# Reviewing changes to a minibinder for phosphoserine phosphatase

The target is phosphoserine phosphatase from Betaproteobacteria.

Target sequence: MKLLVQSSHSFQSHLEEISKILGQAIASQYQLINDNAAIYEIEEDLPKDLKNQLHLKHIDFAILDHYKALNEFSLCVMDMDSTLISIECIDEIADMCGKKEDVALITKSAMNGDIDFSQSLIKRVSLLEGLGEEMLFRVIQERLKFNEGTQAWIEACRKNNITTVLVSGGFDYFADHVKNKLGIDVAISNQLEIKDKKLTGKVLGRIVNDEVKAQTVREFKAKLHIDQSKTIVIGDGANDLKMLAEAEYSIAYHAKPIVQEKSRFKFNHSDFNGVLNLFKI

Starting binder: MFEPIKGMNKKDQLKYLIKLRRELVKKGNISDWKMEFLDTKIYELAIELGAFEYSDRMDDIVDDAEKKLQ

Backbone model:
Amino acid sequence: MKLLVQSSHSFQSHLEEISKILGQAIASQYQLINDNAAIYEIEEDLPKDLKNQLHLKHIDFAILDHYKALNEFSLCVMDMDSTLISIECIDEIADMCGKKEDVALITKSAMNGDIDFSQSLIKRVSLLEGLGEEMLFRVIQERLKFNEGTQAWIEACRKNNITTVLVSGGFDYFADHVKNKLGIDVAISNQLEIKDKKLTGKVLGRIVNDEVKAQTVREFKAKLHIDQSKTIVIGDGANDLKMLAEAEYSIAYHAKPIVQEKSRFKFNHSDFNGVLNLFKI
Amino acid sequence: MFEPIKGMNKKDQLKYLIKLRRELVKKGNISDWKMEFLDTKIYELAIELGAFEYSDRMDDIVDDAEKKLQ
Repeated sequence: MKLLVQSSHSFQSHLEEISKILGQAIASQYQLINDNAAIYEIEEDLPKDLKNQLHLKHIDFAILDHYKALNEFSLCVMDMDSTLISIECIDEIADMCGKKEDVALITKSAMNGDIDFSQSLIKRVSLLEGLGEEMLFRVIQERLKFNEGTQAWIEACRKNNITTVLVSGGFDYFADHVKNKLGIDVAISNQLEIKDKKLTGKVLGRIVNDEVKAQTVREFKAKLHIDQSKTIVIGDGANDLKMLAEAEYSIAYHAKPIVQEKSRFKFNHSDFNGVLNLFKI
Repeated sequence: MFEPIKGMNKKDQLKYLIKLRRELVKKGNISDWKMEFLDTKIYELAIELGAFEYSDRMDDIVDDAEKKLQ
């Protein structure tokens, strides 16, 4: 087995700390990938205590059977909110237009089981009726930020003939912007209806929920004539769990606890440059 | 499921949510979305109260937090 270890600082500046955590037998046999990452040879998975010590030092790790080349993969499907970008777009719209309390009531109703996931989205969008389209542009301009290394990740996928797909339970206005800025091949999201430069409070067509996200991964696997062994999926939330299960390389990116537990790889401290380090380039 | 914690101090909130989580896991009929919301709240409270120890298993995080709340 191999242990990939990553630091947000220069690896050499952390070498003493990492060596102390891993112990002399492991720490003496490593290969540097770059200034921030190294691979160790290990016989067995790390004990819980060592994993915690790495985490406290802001060190990400992954256990690998093989250090695969990125060109062995053909499909990468990614969530947008809190994965490619640092925000949840609908929450930022709600904040800007003073609808936080109304959104909280809808969330409470869904948690009590009064409404389902799709009904929750429909109700939240209806609160936006009459808002000017310029509010969406303001979210992009004032709030939206790409997570570090996303451009490099998409470029690496392109160079390795990996089809890139963005699948979002958010809105086409933002998904199309992110797709175009990063050079992602395909974006799939909810269609936000705009008439006369104002939101109508309606979502058009099929709601993009957790099942639709998973079906999208399956459809692209079929289109490309591949299986899960050539598929990468990256997400952060419970609405990504079904699509994450469609890939061998399931990646929890700064994710909720349930997503981390059910994903093959987890990143809590590193950015998308760290995602790149999972692969030989 | 969060109505009962209104007015509790954060230590009591965390104890209640840990008990609730164990009950919901035992039943086995919990949506991923509800579990995410509960686990996120437990995670945040455990960190804030100094009762957090990292694990790649949420059950371990819960057990460690309960022990540290002693």

All structures and binding effects described here are computed, and none has been measured.

## Round 1: Asp39→Asn and Asp56→Asn

Binder Asp39 grazes target Pro257 and Ile258, while the loop residue Asp56 forms a salt bridge with target Lys51 and rests against Lys266. Predicted binding is much weaker with both acids neutralized, so the starting design remains the parent. The variant cannot be placed reliably. Losing the salt bridge is a plausible cause, though neither change is tested alone.

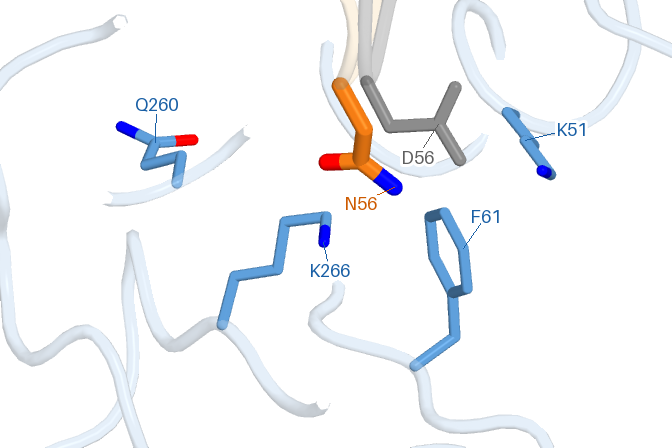
Asp56→Asn overlaid on the parent's pose, with the old side chain gray, the new one orange, and target residues including Lys51 and Lys266 blue. Each close-up shows one of several predicted models, with close polar atoms joined by dashes; only those that persist from model to model count as bonds in the text.

## Round 2: Lys34→Arg and Tyr43→Met

In the binder's second helix, Lys34 touches target Met111 and hydrogen-bonds to its backbone, and Tyr43 lies against target Pro257. Predicted binding is essentially unchanged, and the parent stays. Both replacements preserve these contacts, which may explain the tie. Arg34 adds target Gly113, while some packing is lost elsewhere.

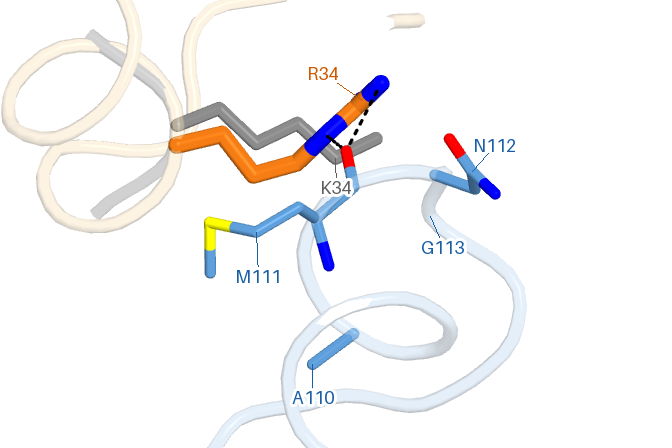
Lys34→Arg beside target Met111 and Gly113.

## Round 3: Asp64→Ser

Asp64, in the binder's third helix, forms a salt bridge with target Lys48. Serine performs about equally in silico and is not adopted. It makes no lasting target contact, suggesting that the bridge contributes little.

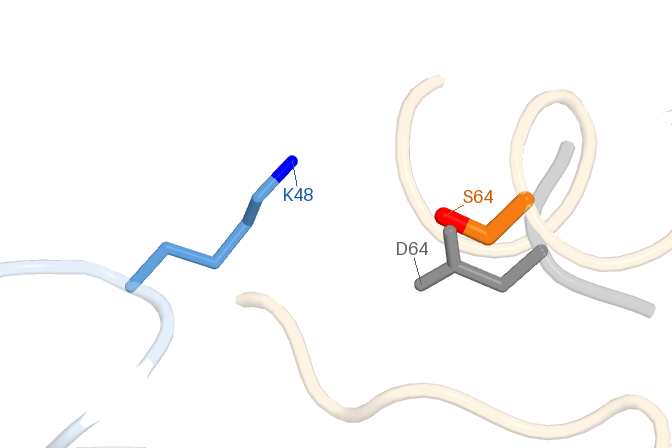
Asp64→Ser with target Lys48.

## Round 4: Lys34→Arg and Phe37→Leu

Binder Lys34 and Phe37 both meet target Met111 from the second helix. This pair of changes is predicted to impair binding and is dropped. Arg34 hydrogen-bonds to the backbone of target Met111 and Asn112, and Leu37 touches Ala110 and Met111, but binder Trp33 loses Met111. Since arginine is tolerated in round 2, removal of the aromatic ring is the likelier cause.

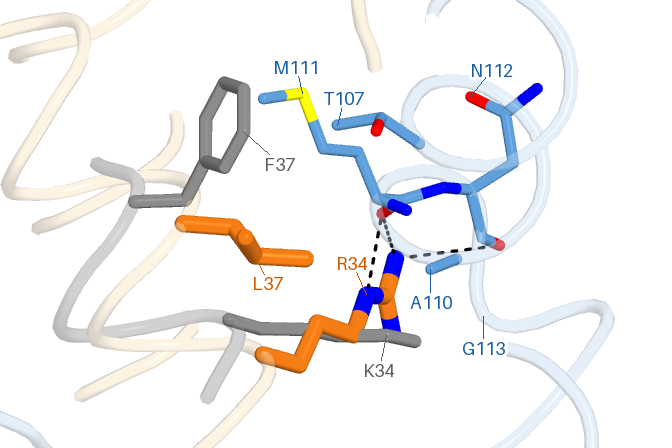
Lys34→Arg and Phe37→Leu near target Ala110, Met111 and Asn112.

## Round 5: Asp32→Tyr and Tyr54→Ser

Binder Asp32, in the second helix, sits against target Leu241. Tyr54, in a loop, contacts target Asn52 and His55, and its backbone hydrogen-bonds to Asn52. The variant badly underperforms the parent in silico and is discarded. No dependable pose emerges; crowding at position 32 or lost ring packing at 54 could be responsible.

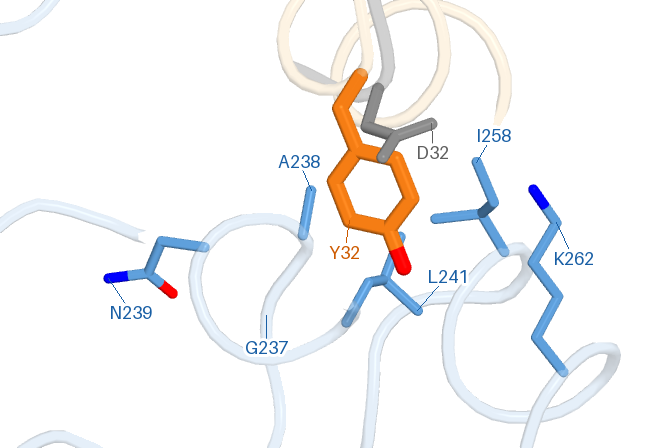
Asp32→Tyr overlaid on the parent's pose, near target Ala238, Leu241 and Ile258.

## Round 6: Glu3→Asp and Asp56→Ile

The binder's loop acids Glu3 and Asp56 pair with target Lys108 and Lys51, respectively. Predicted binding falls sharply, and the parent stands. The variant's placement is uncertain, but shortening one acid and removing the other may disrupt both salt bridges.

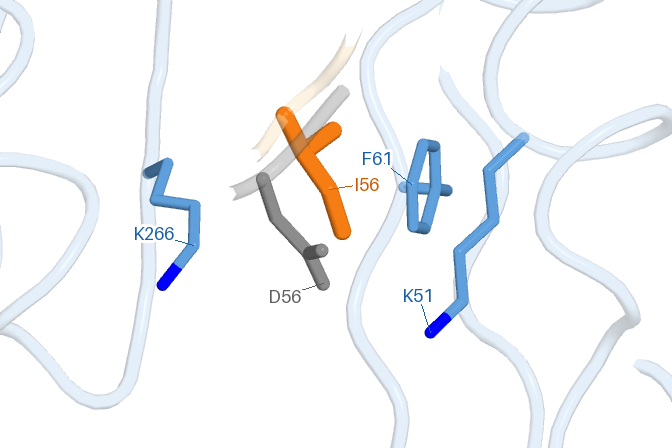
Asp56→Ile with target Lys51, Phe61 and Lys266.

## Round 7: Trp33→Leu and Ala46→Ile

In the binder's second helix, Trp33 spans target Ala110, Met111, Phe117 and Ser120, while Ala46 has no stable target contact. Together the changes are predicted to improve binding, and this variant becomes the parent.

Leu33 keeps only Phe117, and Ile46 makes no stable contact either. Binder Met1 now reaches target Met111, and binder Phe37 gains Ala110. The smaller leucine may let its neighbors settle closer, or isoleucine may support the binder's fold; their contributions cannot be separated.

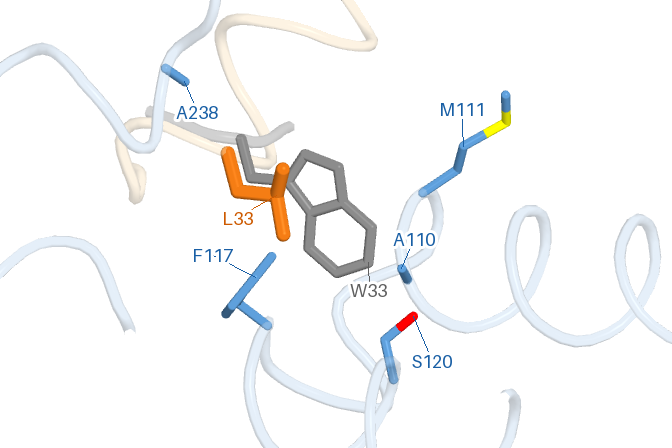
Trp33→Leu among target Ala110, Met111, Phe117 and Ser120.

## Round 8: Glu3→Arg

In the new parent, binder Glu3 forms a salt bridge with target Lys108 and a hydrogen bond with Asn112. Reversing its charge weakens predicted binding, so glutamate stays. Arg3 finds no steady partner, and binder Met1 loses target Met111 and Asn112. Repulsion from Lys108 probably loosens the binder's N-terminus.

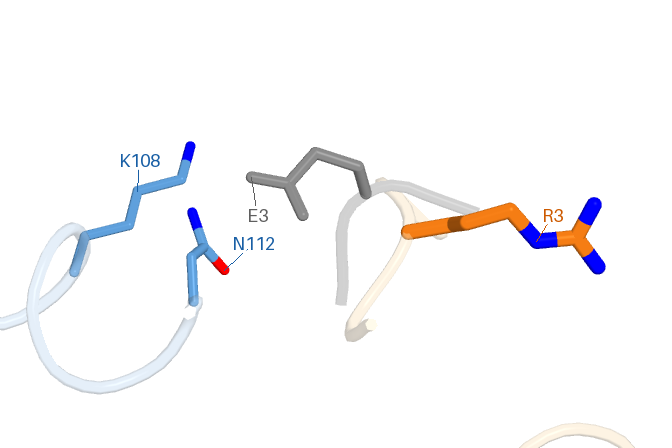
Glu3→Arg with target Lys108 and Asn112.

## Round 9: Asp32→Glu

Binder Asp32 touches target Leu241 and lies near the similarly charged Asp210. The longer acid underperforms in silico and is not kept. Glu32 has the same neighbors, so the contacts leave this result unexplained.

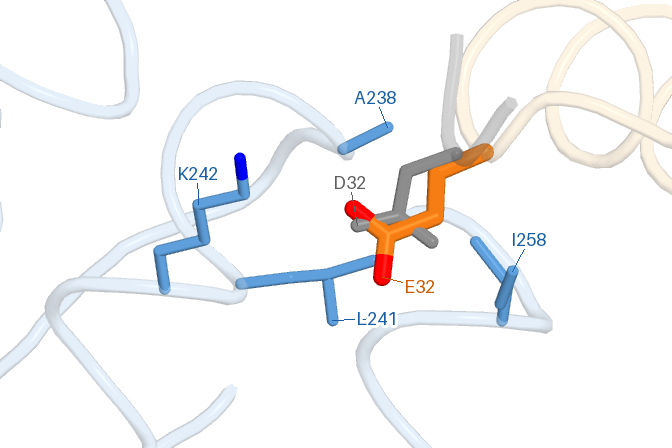
Asp32→Glu near target Ala238, Leu241 and Lys242.

## Round 10: Phe37→Glu and Arg57→Asp

Binder Phe37 covers target Thr107, Ala110 and Met111, while the loop residue Arg57 brushes target Glu261. Predicted binding is far weaker, leaving the parent in place. Glu37 retains only Met111, and Asp57 puts negative charge beside Glu261. Both look unfavorable: one brings an acid to a largely nonpolar patch, and the other invites repulsion.

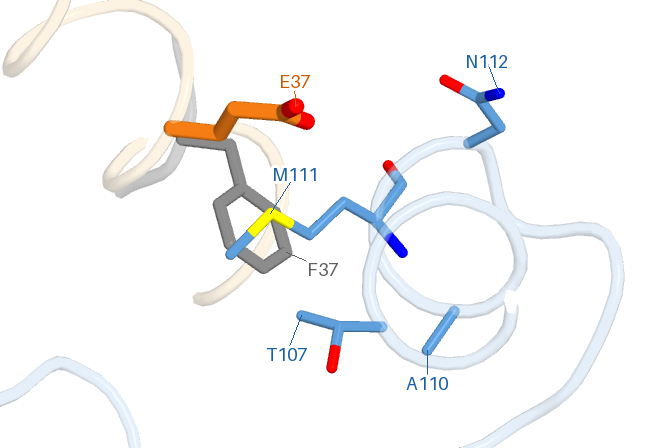
Phe37→Glu with target Thr107, Ala110 and Met111.

## Round 11: Phe37→Leu and Glu53→Leu

Binder Phe37 occupies that same patch, and the loop residue Glu53 only skims target Asn52. The combination is predicted to impair binding severely and is set aside. It yields no trustworthy pose. As in round 4, leucine may be a poor substitute for the broad ring, although Leu53 could share the blame.

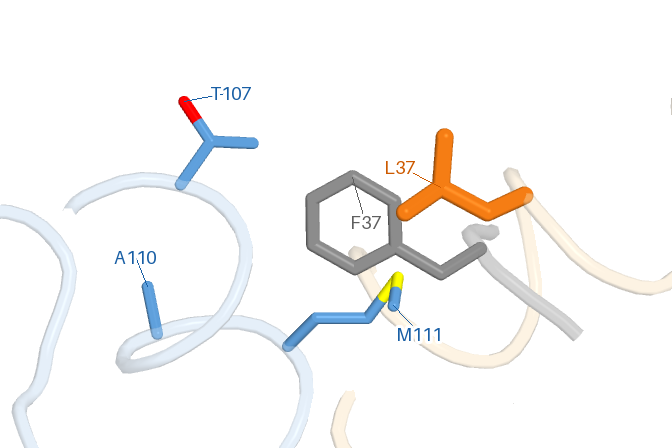
Phe37→Leu with target Thr107, Ala110 and Met111.

## Round 12: Glu36→Ala and Glu53→Leu

Glu36, in the binder's second helix, hydrogen-bonds to the backbone of target Ala238 and lies against Lys256; Glu53 is at the fringe of target Asn52. In silico, the variant falls far below the parent, which is retained. Its position is unresolved. Alanine cannot make the side-chain hydrogen bond, but Leu53 also appears in round 11, so the cause is ambiguous.

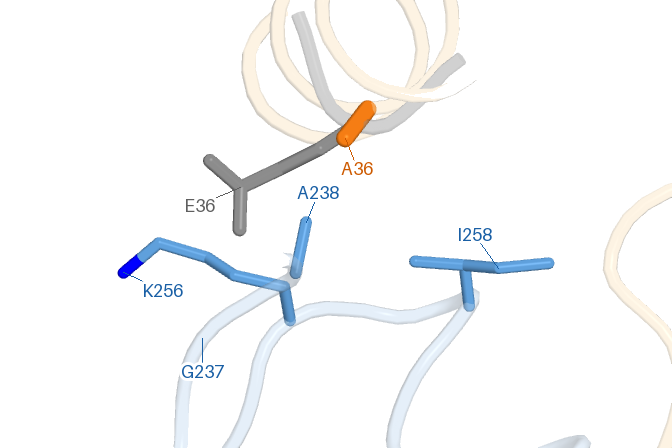
Glu36→Ala near target Ala238 and Lys256.

## Round 13: Met1→Phe and Tyr54→Ile

Binder Met1 touches target Met111 and bonds through its backbone to Asn112. Binder Tyr54 nestles among target Lys51, Asn52, His55 and Phe61. Much weaker predicted binding rules this pair out, and no reliable pose is found. With round 5, this hints that the tyrosine ring matters, though neither round isolates it.

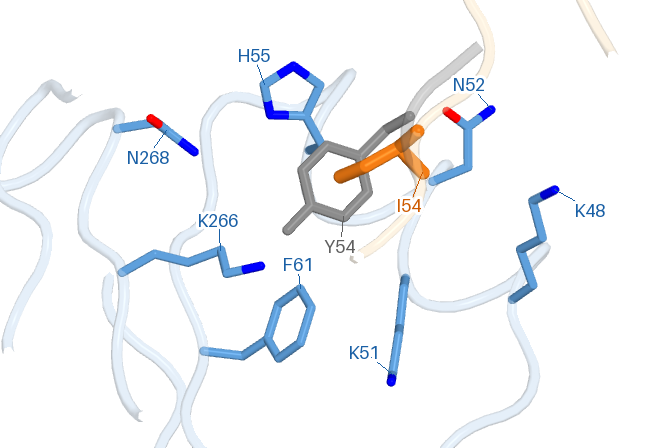
Tyr54→Ile among target Lys51, Asn52, His55 and Phe61.

## Round 14: Lys34→Gln

In the current parent, binder Lys34 makes only glancing contact with target Met111 and Asn112. Predicted binding is stronger with glutamine, and the change is kept. Gln34 hydrogen-bonds to the backbone of both residues and rests against target Gly113. Arginine makes the same contacts in round 4, in a different background, so the amide's neutrality or shorter reach may also matter.

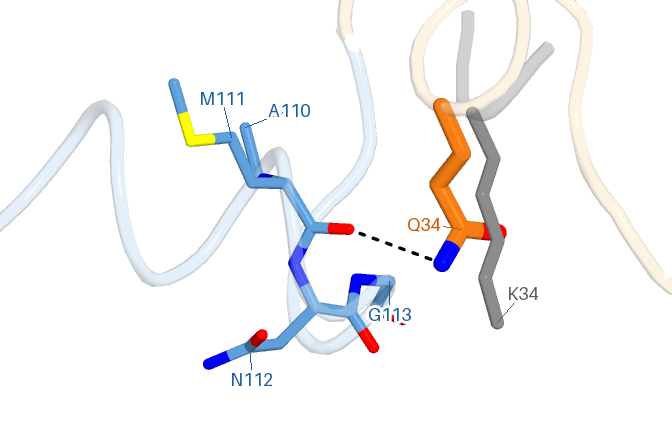
Lys34→Gln beside target Met111, Asn112 and Gly113.

## The resulting design

The best design carries Trp33→Leu, Lys34→Gln and Ala46→Ile. Its predicted binding is much stronger than the starting design's, and its interface is modelled with confidence.

Final binder: MFEPIKGMNKKDQLKYLIKLRRELVKKGNISDLQMEFLDTKIYELIIELGAFEYSDRMDDIVDDAEKKLQ

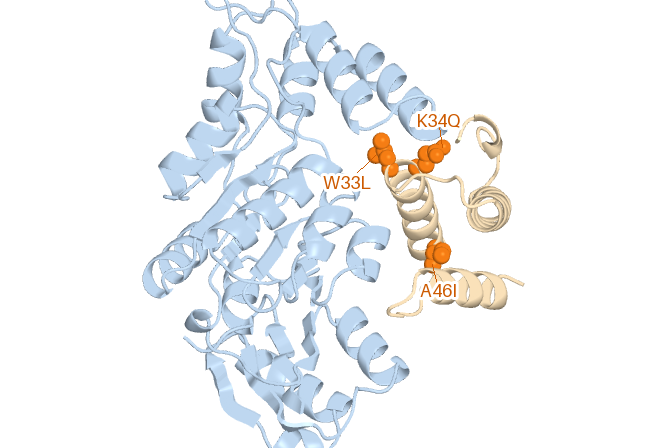
The final complex, with the target pale blue, the binder pale orange and the changed side chains as orange spheres.

## What this target wants from a binder

Along the target stretch from Thr107 to Phe117, the predictions favor nonpolar packing edged with polar bonds. The binder supplies an aromatic ring at 37, leucine at 33 (tested only with Ile46), glutamine at 34 for the target backbone, and glutamate at 3 facing target Lys108. The last two preferences rest on single changes, as does that for aspartate over glutamate at 32.

More tentatively, paired changes favor keeping binder Glu36 against target Ala238, binder Tyr54 against target His55 and Phe61, and binder Asp56 between target Lys51 and Lys266. Binder positions 43 and 64 appear more tolerant.

The predictions disfavor arginine at binder position 3, and variants that remove the rings at 37 or 54, neutralize 56, put leucine at 53 or place an acid beside target Glu261.